Interviewer: The target is a transglycosylase from Bacillales, with this sequence: MTQPLTAICDQCGKITDVVFKQRHHPNKVQETFFKCEHCHYHYTSFVTDSKVRKMQRNKDKLPVYEVDKRMELQTQINNRMGTLKYNLIQFGRADL

The starting minibinder is: GKEEFEVPVGNITLIFEVDFSESELVPRIYIRAKSPNVSERGKKRAYREIINGNGYLGVLFWRIVHILQEKGVEEAFKSVERELQ

The two are predicted to dock like this:
């Protein structure tokens, strides 16, 4: 039995169950998303590629005292994920 | 199967239910908030960080998904514990 998180959809204002799924896109891109049950609006949560995932693994290998390097990697990860998300949304929604 | 773990974040406790029935590598993920301590407004704010993939909860969420896909639920739980230190 599953009891998904219910959330208020920003598009239609109705309460929807939230079930996150992953979708694979070309060039090793992975998208995590859900859709509103009522208005079917697609909510992309985050998007990663192999470079983002490698940067995260590299950050995880750094000792905790390497604060500046860890922060720099986190910034690079966040920036790249933002770019991937923007590009995916822009291309995917242009044809609707 | 289904696995479950809790993530306490400030005044909210999130419960991640992870379902591998259809794929060992790409689970379906359900998130709950503990009801007595979280208003509908509080749930809406947590929802926004998670769906937008930003803020503290957004970053935490994608890291959980990343580790779930690479190492499974037990390692994801350990990683959450380290992140909350």
């Amino acid at each position: 039995m599953t009891q998904p998180l219910t959330a208020i959809c920003d598009q239609c204002g109705k309460i929807t169950d939230v079930v996150f799924k992953q979708r694979h896109h070309p060039n090793k891109v992975q998208e995590t998303f859900f859709k509103c049950e009522h208005c079917h609006y697609h909510y992309t949560s985050f998007v990663t590629d192999s470079k983002v995932r490698k940067m995260q693994r590299n950050k995880d290998k750094l000792p905790v005292y390497e604060v500046d390097k860890r922060m720099e990697l986190q910034t690079q990860i966040n920036n790249r994920m933002g770019t991937l998300k923007y590009n995916l949304i822009q291309f995917g929604r242009a044809d609707l | 199967g289904k696995e479950e773990f809790e993530v306490p974040v400030g005044n909210i406790t999130l419960i991640f239910e992870v379902d591998f029935s259809e794929s060992e590598l790409v689970p379906r993920i359900y998130i709950r908030a503990k009801s007595p301590n979280v208003s509908e407004r509080g749930k809406k704010r947590a929802y926004r960080e998670i769906i937008n993939g930003n803020g503290y909860l957004g970053v935490l969420f994608w890291r959980i998904v990343h580790i779930l896909q690479e190492k499974g639920v037990e390692e994801a739980f350990k990683s959450v514990e380290r992140e909350l230190q």

All structures, and every verdict on binding, are computed rather than measured.

How does the candidate with binder substitutions P27→I + I50→L fare?

Designer: It is predicted to bind far better and becomes the working design. In strand 3, P27 only grazes the target, whereas I27 makes a backbone hydrogen bond with target F20, replacing one from binder I29. Proline lacks an amide hydrogen, so removing it plausibly helps the strands pair. In helix 1, position 50 moves its packing from target F20 to L5. Either change could carry the gain.

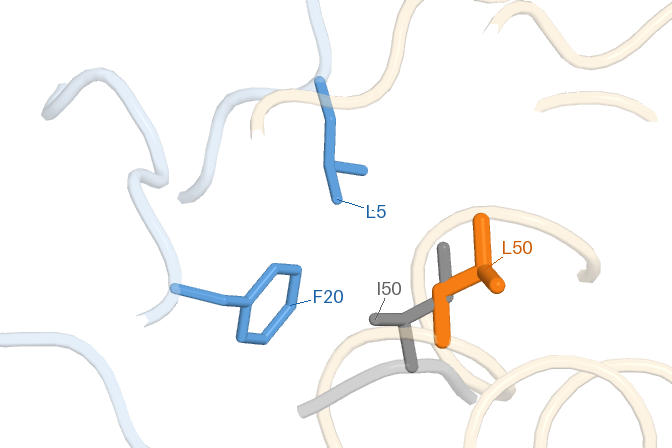
I50→L is shown near target L5 and F20, with the old side chain gray, the new one orange and target residues blue. The close-ups each come from a single predicted structure, whose polar contacts are dashed; a bond that most other predictions lack is treated as absent in the text.

Interviewer: What about R28→V + H66→Q?

Designer: Predicted binding is essentially unchanged, so the working design stays. Valine in strand 3 rests on target V19 as arginine does, and glutamine in helix 2 keeps histidine's contact with target R53. Neither contact seems to need the original side chain.

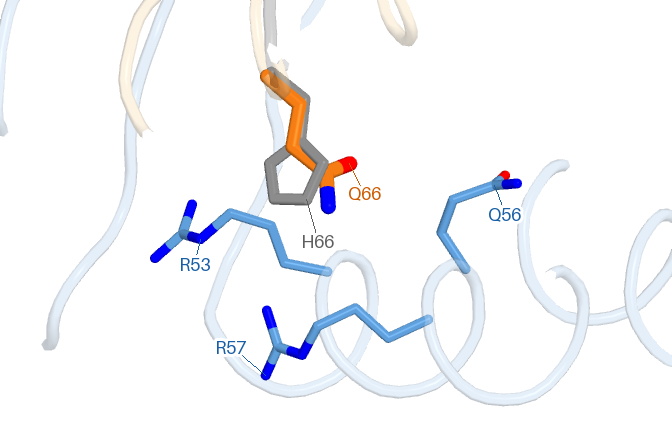
H66→Q is shown with target R53, Q56 and R57.

Interviewer: And I27→V + V65→H?

Designer: This pair is expected to reduce affinity and is dropped. V27 retains the backbone bond to target F20. In helix 2, H65 still touches target F46 and adds hydrogen bonds to Q22 and T32, but binder L50 and G53 lose theirs to target S45. The new bonds may not repay the cost of burying a polar ring.

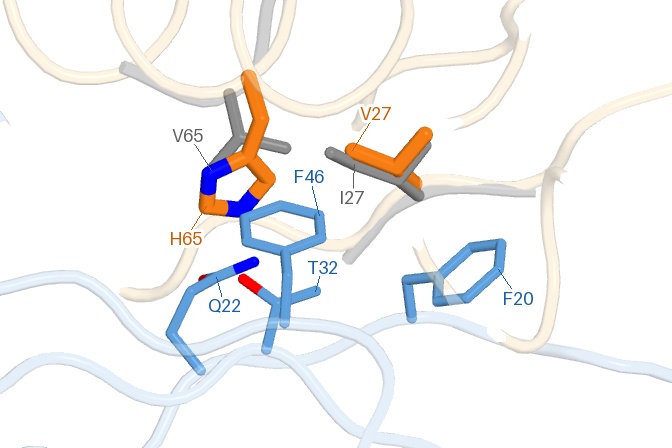
V65→H and I27→V appear with target F20, Q22, T32 and F46.

Interviewer: What does Y47→S + G53→L do?

Designer: Predicted binding is weaker, and neither is kept. Y47 in helix 1 lies against target L5 and hydrogen-bonds to the P4 backbone, a reach serine lacks. In the loop, L53 meets target F46 but gives up glycine's backbone bond to S45. Either loss could matter.

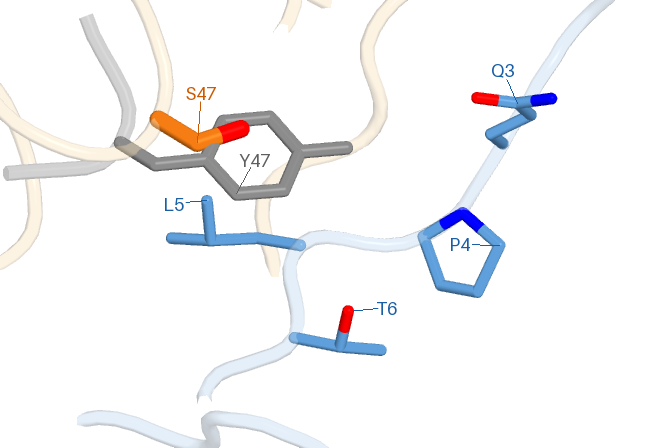
Y47→S is drawn beside target Q3, P4, L5 and T6.

Interviewer: How does I31→V + H66→S compare?

Designer: It is predicted to bind about equally well, leaving the working design in place. V31 in strand 3 preserves the backbone bond to target Q3. S66 nearly loses touch with target R53, which suggests that histidine's packing there contributes little.

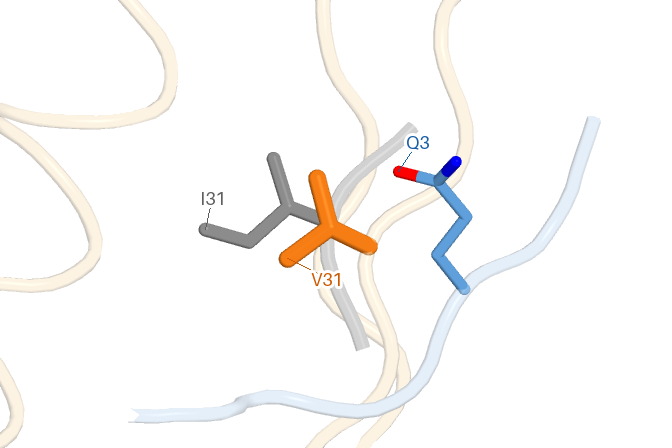
I31→V is shown next to target Q3.

Interviewer: What happens with I31→Y + L50→Y?

Designer: Predicted binding is far weaker, so both are discarded. Y31 adds packing and a hydrogen bond with target Q3, but binder positions 50 and 51 both lose contact with target L5. The rings may be too bulky for strand 3 and helix 1 to settle around that leucine.

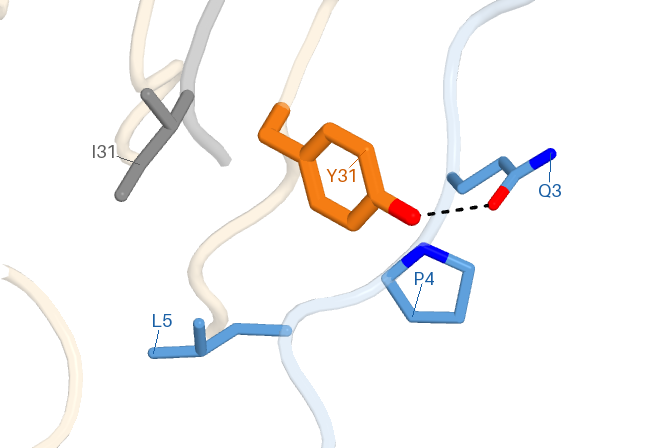
I31→Y appears with target Q3, P4 and L5.

Interviewer: And the candidate Y47→Q + V59→N?

Designer: It is expected to enhance affinity and becomes the working design. Q47 keeps tyrosine's contact with target L5 while hydrogen-bonding to the backbone of T6 instead of P4. In helix 2, V59 only skims target Q74 and N78, whereas N59 hydrogen-bonds to Q74. Both amides seem suited to these polar partners, though their contributions can't be separated.

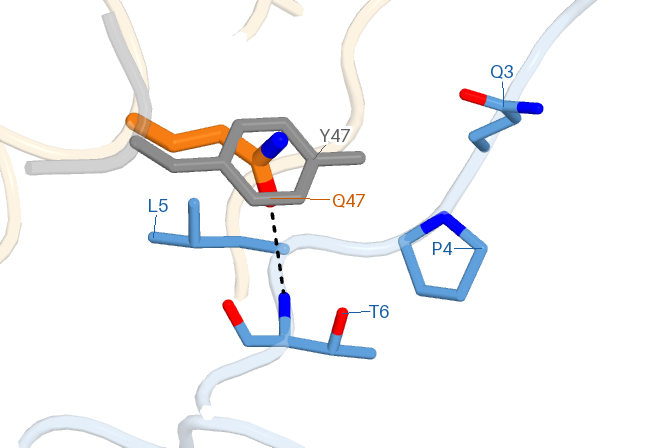
Y47→Q is shown alongside target Q3, P4, L5 and T6.

Interviewer: Where does Y30→F + I51→F land?

Designer: It is predicted to bind worse and is set aside. F30 in strand 3 covers target T2, Q3 and P4 just as tyrosine does. F51 in helix 1 keeps isoleucine's contacts with target L5, A7, V18 and F34 and adds F20. The contacts don't explain the decline.

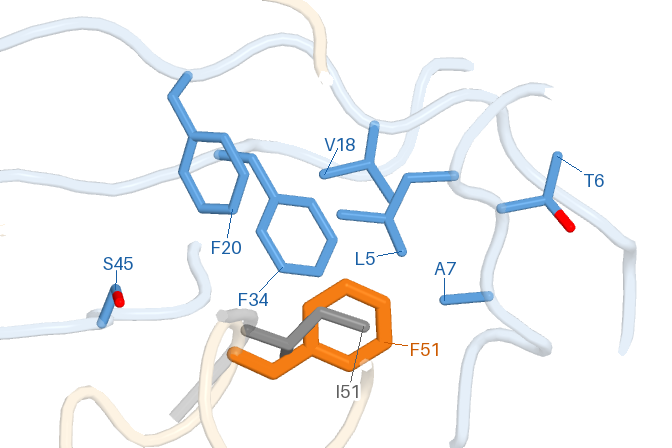
I51→F is drawn among target L5, A7, V18, F20 and F34.

Interviewer: What about L50→Y + F61→W?

Designer: That is expected to reduce affinity sharply, so the working design stands. Y50 reaches target F20, and W61 in helix 2 adds a hydrogen bond to target S45. However, binder Q47 and I51 come off target L5, and I51 also leaves V18. The larger rings may displace their neighbours from this hydrophobic patch.

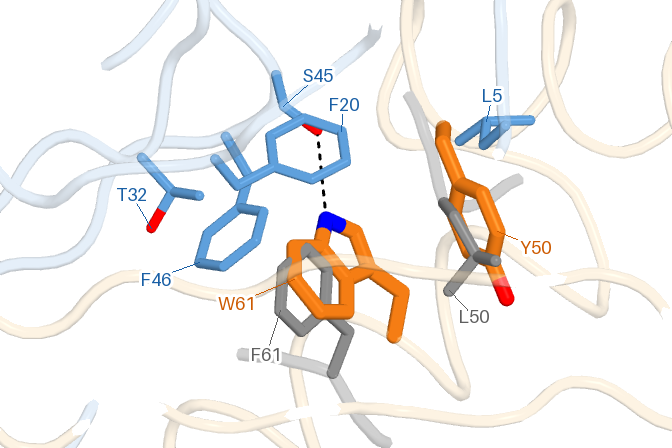
F61→W and L50→Y appear with target L5, F20, T32, S45 and F46.

Interviewer: How does F61→P + H66→R do?

Designer: It is predicted to bind far worse and isn't kept. P61 still touches target F20 and F46, but proline can distort a helix, and nearby binder N59 loses its bond to target Q74. R66 lies against target R53 and R57, bringing like charges together. Both effects could hurt.

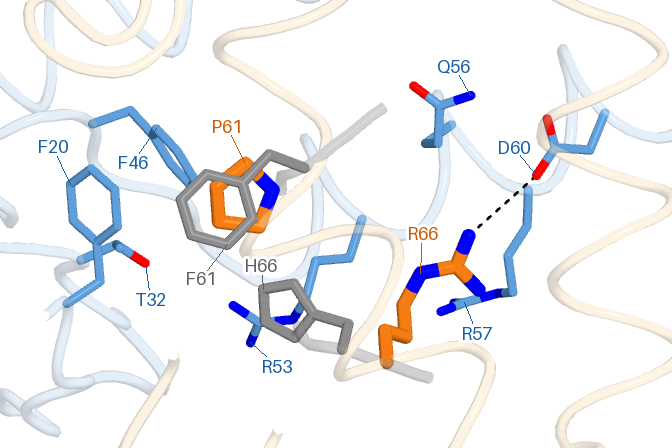
H66→R and F61→P are shown with target F20, F46, R53 and R57.

Interviewer: And G42→E + H66→D?

Designer: Predicted binding is stronger, making this the working design. D66 stays against target R53, though it gives up histidine's contact with Q30 and hydrogen bond to T48. A negative charge plausibly suits this arginine-bearing surface, even without a modelled salt bridge. Position 42 in helix 1 has no lasting target contact either way, but replacing glycine may stabilize the helix, so the credit is uncertain.

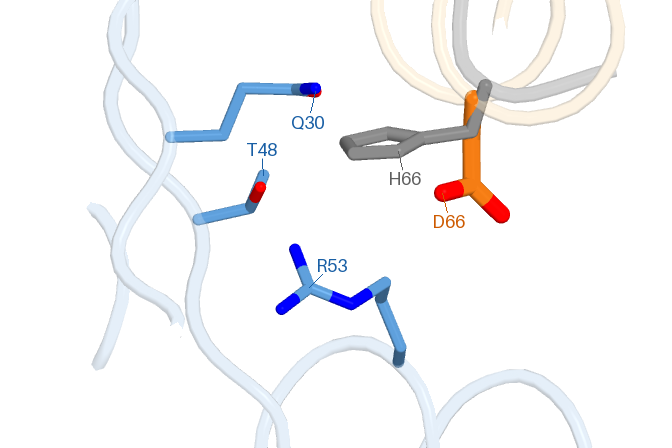
H66→D is drawn with target Q30, T48 and R53.

Interviewer: What comes of L50→H + V65→M?

Designer: Much weaker predicted binding, and the pair is dropped. M65 sits on target F46 as valine does, while H50 only brushes target L5, where leucine packs. Binder I31 also leaves L5, and Q69 loses its bond to target Q30. A polar ring at 50 probably suits the hydrophobic patch poorly, although methionine may contribute.

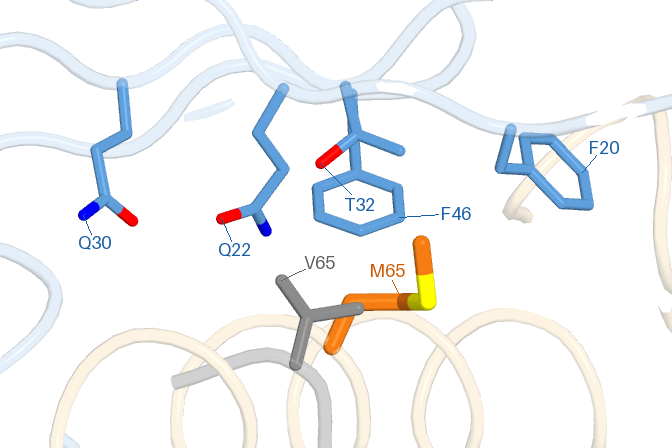
V65→M appears with target F20, Q22, Q30, T32 and F46.

Interviewer: How about I15→M + Y30→F?

Designer: Expected affinity holds level, and neither is adopted. Position 15 in strand 2 hardly reaches target T2 with either residue, and F30 retains the contacts with target T2, Q3 and P4. The tyrosine hydroxyl looks dispensable, which points to I51→F as the likelier cost in the earlier pairing.

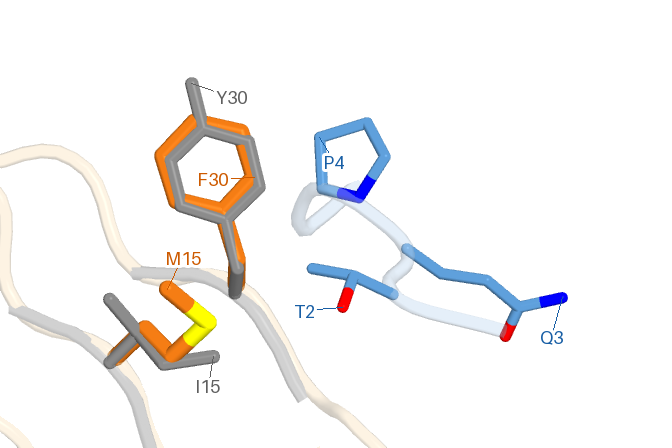
Y30→F and I15→M are shown by target T2, Q3 and P4.

Interviewer: What does Q69→T + F77→R do?

Designer: Predicted binding is about the same, so the working design carries on. T69 in helix 2 loses glutamine's hydrogen bond to target Q30, and position 77 in helix 3 has no consistent target contact before or after. That bond seems to be worth little, perhaps because water can replace it.

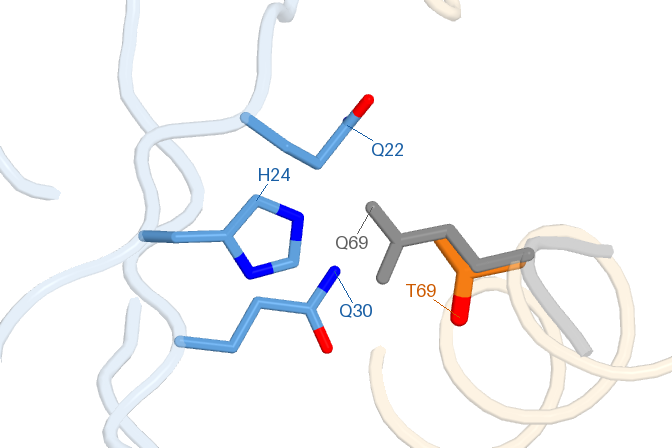
Q69→T is drawn near target Q22, H24 and Q30.

Interviewer: And I27→L + L50→W?

Designer: This candidate is predicted to bind far worse and is discarded. L27 maintains the backbone bond to target F20, but W50 makes only glancing contact with target L5, F20 and S45. Tyrosine, histidine and tryptophan at 50 all accompany large losses. That suggests rings fit badly there, although each comes with a second substitution.

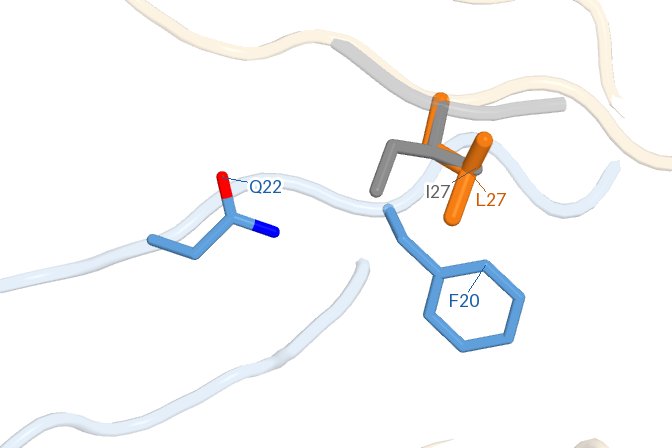
I27→L is shown beside target F20 and Q22.

Interviewer: How does L25→F + R32→L fare?

Designer: It is expected to reduce affinity, so neither stays. F25 in the loop still meets target Q22, and L32 in strand 3 still meets target T2. Binder E24 stops packing against target K21, but that modest change leaves the cause unclear.

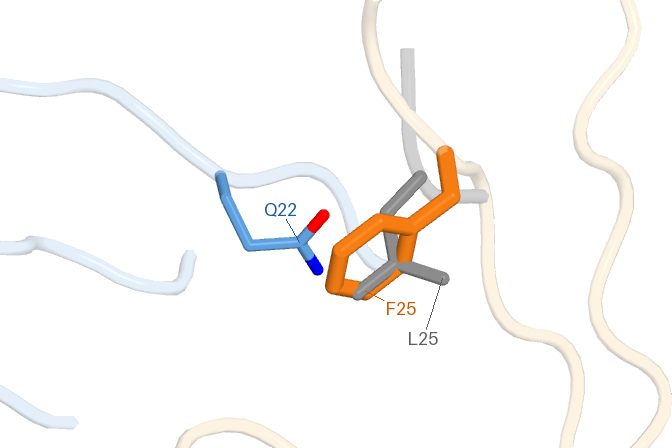
L25→F appears next to target Q22.

Interviewer: What about I31→L + R32→K?

Designer: No real change in affinity is predicted, and the working design remains. L31 keeps both the backbone bond to target Q3 and the contact with L5, while K32 loosens from target T2. Binder A33 gains a backbone bond to target M1, and binder I51 meets L5 as I29 and L50 leave it. These shifts may cancel out.

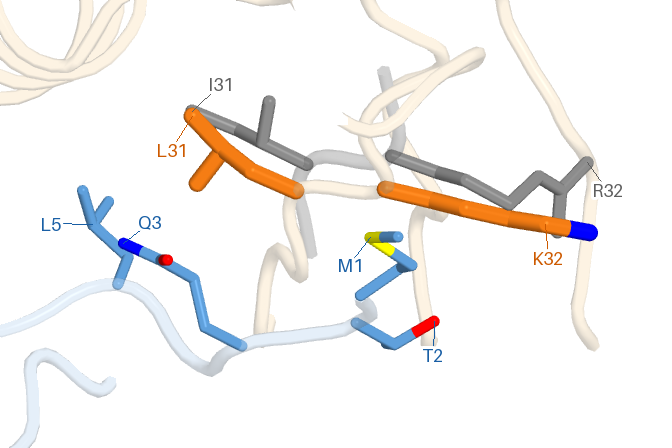
I31→L and R32→K are drawn with target M1, T2, Q3 and L5.

Interviewer: And F61→L + R63→D?

Designer: Predicted binding is weaker, and the pair is left behind. L61 still contacts target F20 and F46, but without an aromatic ring to set against theirs. D63 in helix 2 stays on target Q56 yet brings a negative charge close to target D60. Poorer packing, repulsion or both could be responsible.

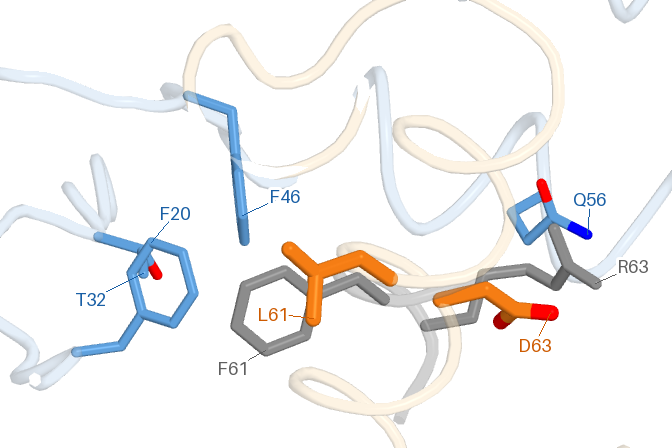
F61→L and R63→D appear with target F20, T32, F46 and Q56.

Interviewer: What happens with I15→H + I29→Y?

Designer: It is expected to reduce affinity greatly and isn't carried forward. H15 loses an already faint contact with target T2. Y29 in strand 3 keeps the backbone bond to target L5 and the packing against L5 and F20, but binder I31 loses its backbone bond to target Q3. Accommodating the ring may pry the paired strands apart.

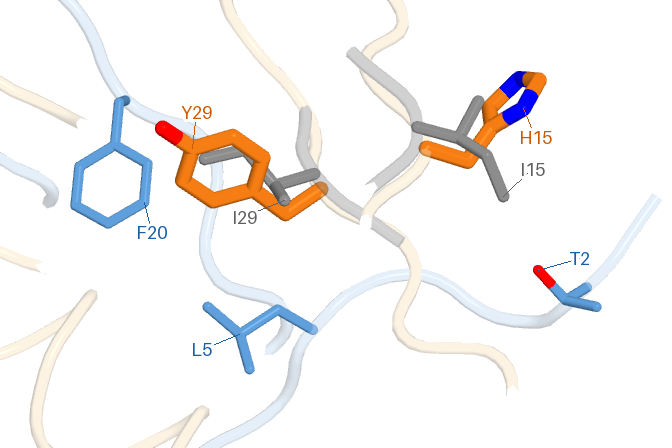
I29→Y and I15→H are shown with target T2, L5 and F20.

Interviewer: Which design comes out best overall?

Designer: The one combining P27→I + I50→L, Y47→Q + V59→N and G42→E + H66→D. It is predicted to bind far better than the start, and its interface is modelled with confidence.

Its sequence is: GKEEFEVPVGNITLIFEVDFSESELVIRIYIRAKSPNVSEREKKRAQRELINGNGYLGNLFWRIVDILQEKGVEEAFKSVERELQ

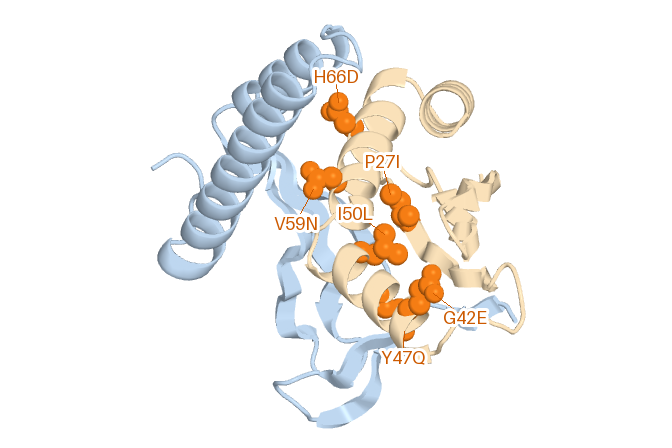
The whole final complex is shown with the target pale blue, the binder pale orange and side chains that differ from the start as orange spheres.

Interviewer: So what does this target want from a binder?

Designer: The predictions favor a strand whose backbone pairs with the target's, with binder positions 27, 29 and 31 bonding to target F20, L5 and Q3. Around it they favor branched aliphatic side chains: binder I29, I31 and L50 against target L5, and I51 against target V18 and F34. Valine or leucine also seems acceptable at 31.

On helix 2, they favor F61 against target F20 and F46, with compact V65 alongside. Binder W62 spans target F46, T48, V52, Q56 and M81, though no candidate varies it. At the polar margins, the favored design has amides at 47 and 59, aspartate at 66 facing target R53, and glutamate rather than glycine at 42, off the interface. Positions 28 and 69 look tolerant.

The predictions argue against proline at 27 or 61, rings at 29, 31, 50 and 51, larger residues at 65, and like charges next to target R57 or D60. Since the substitutions all come in pairs, these single-position preferences remain inferences.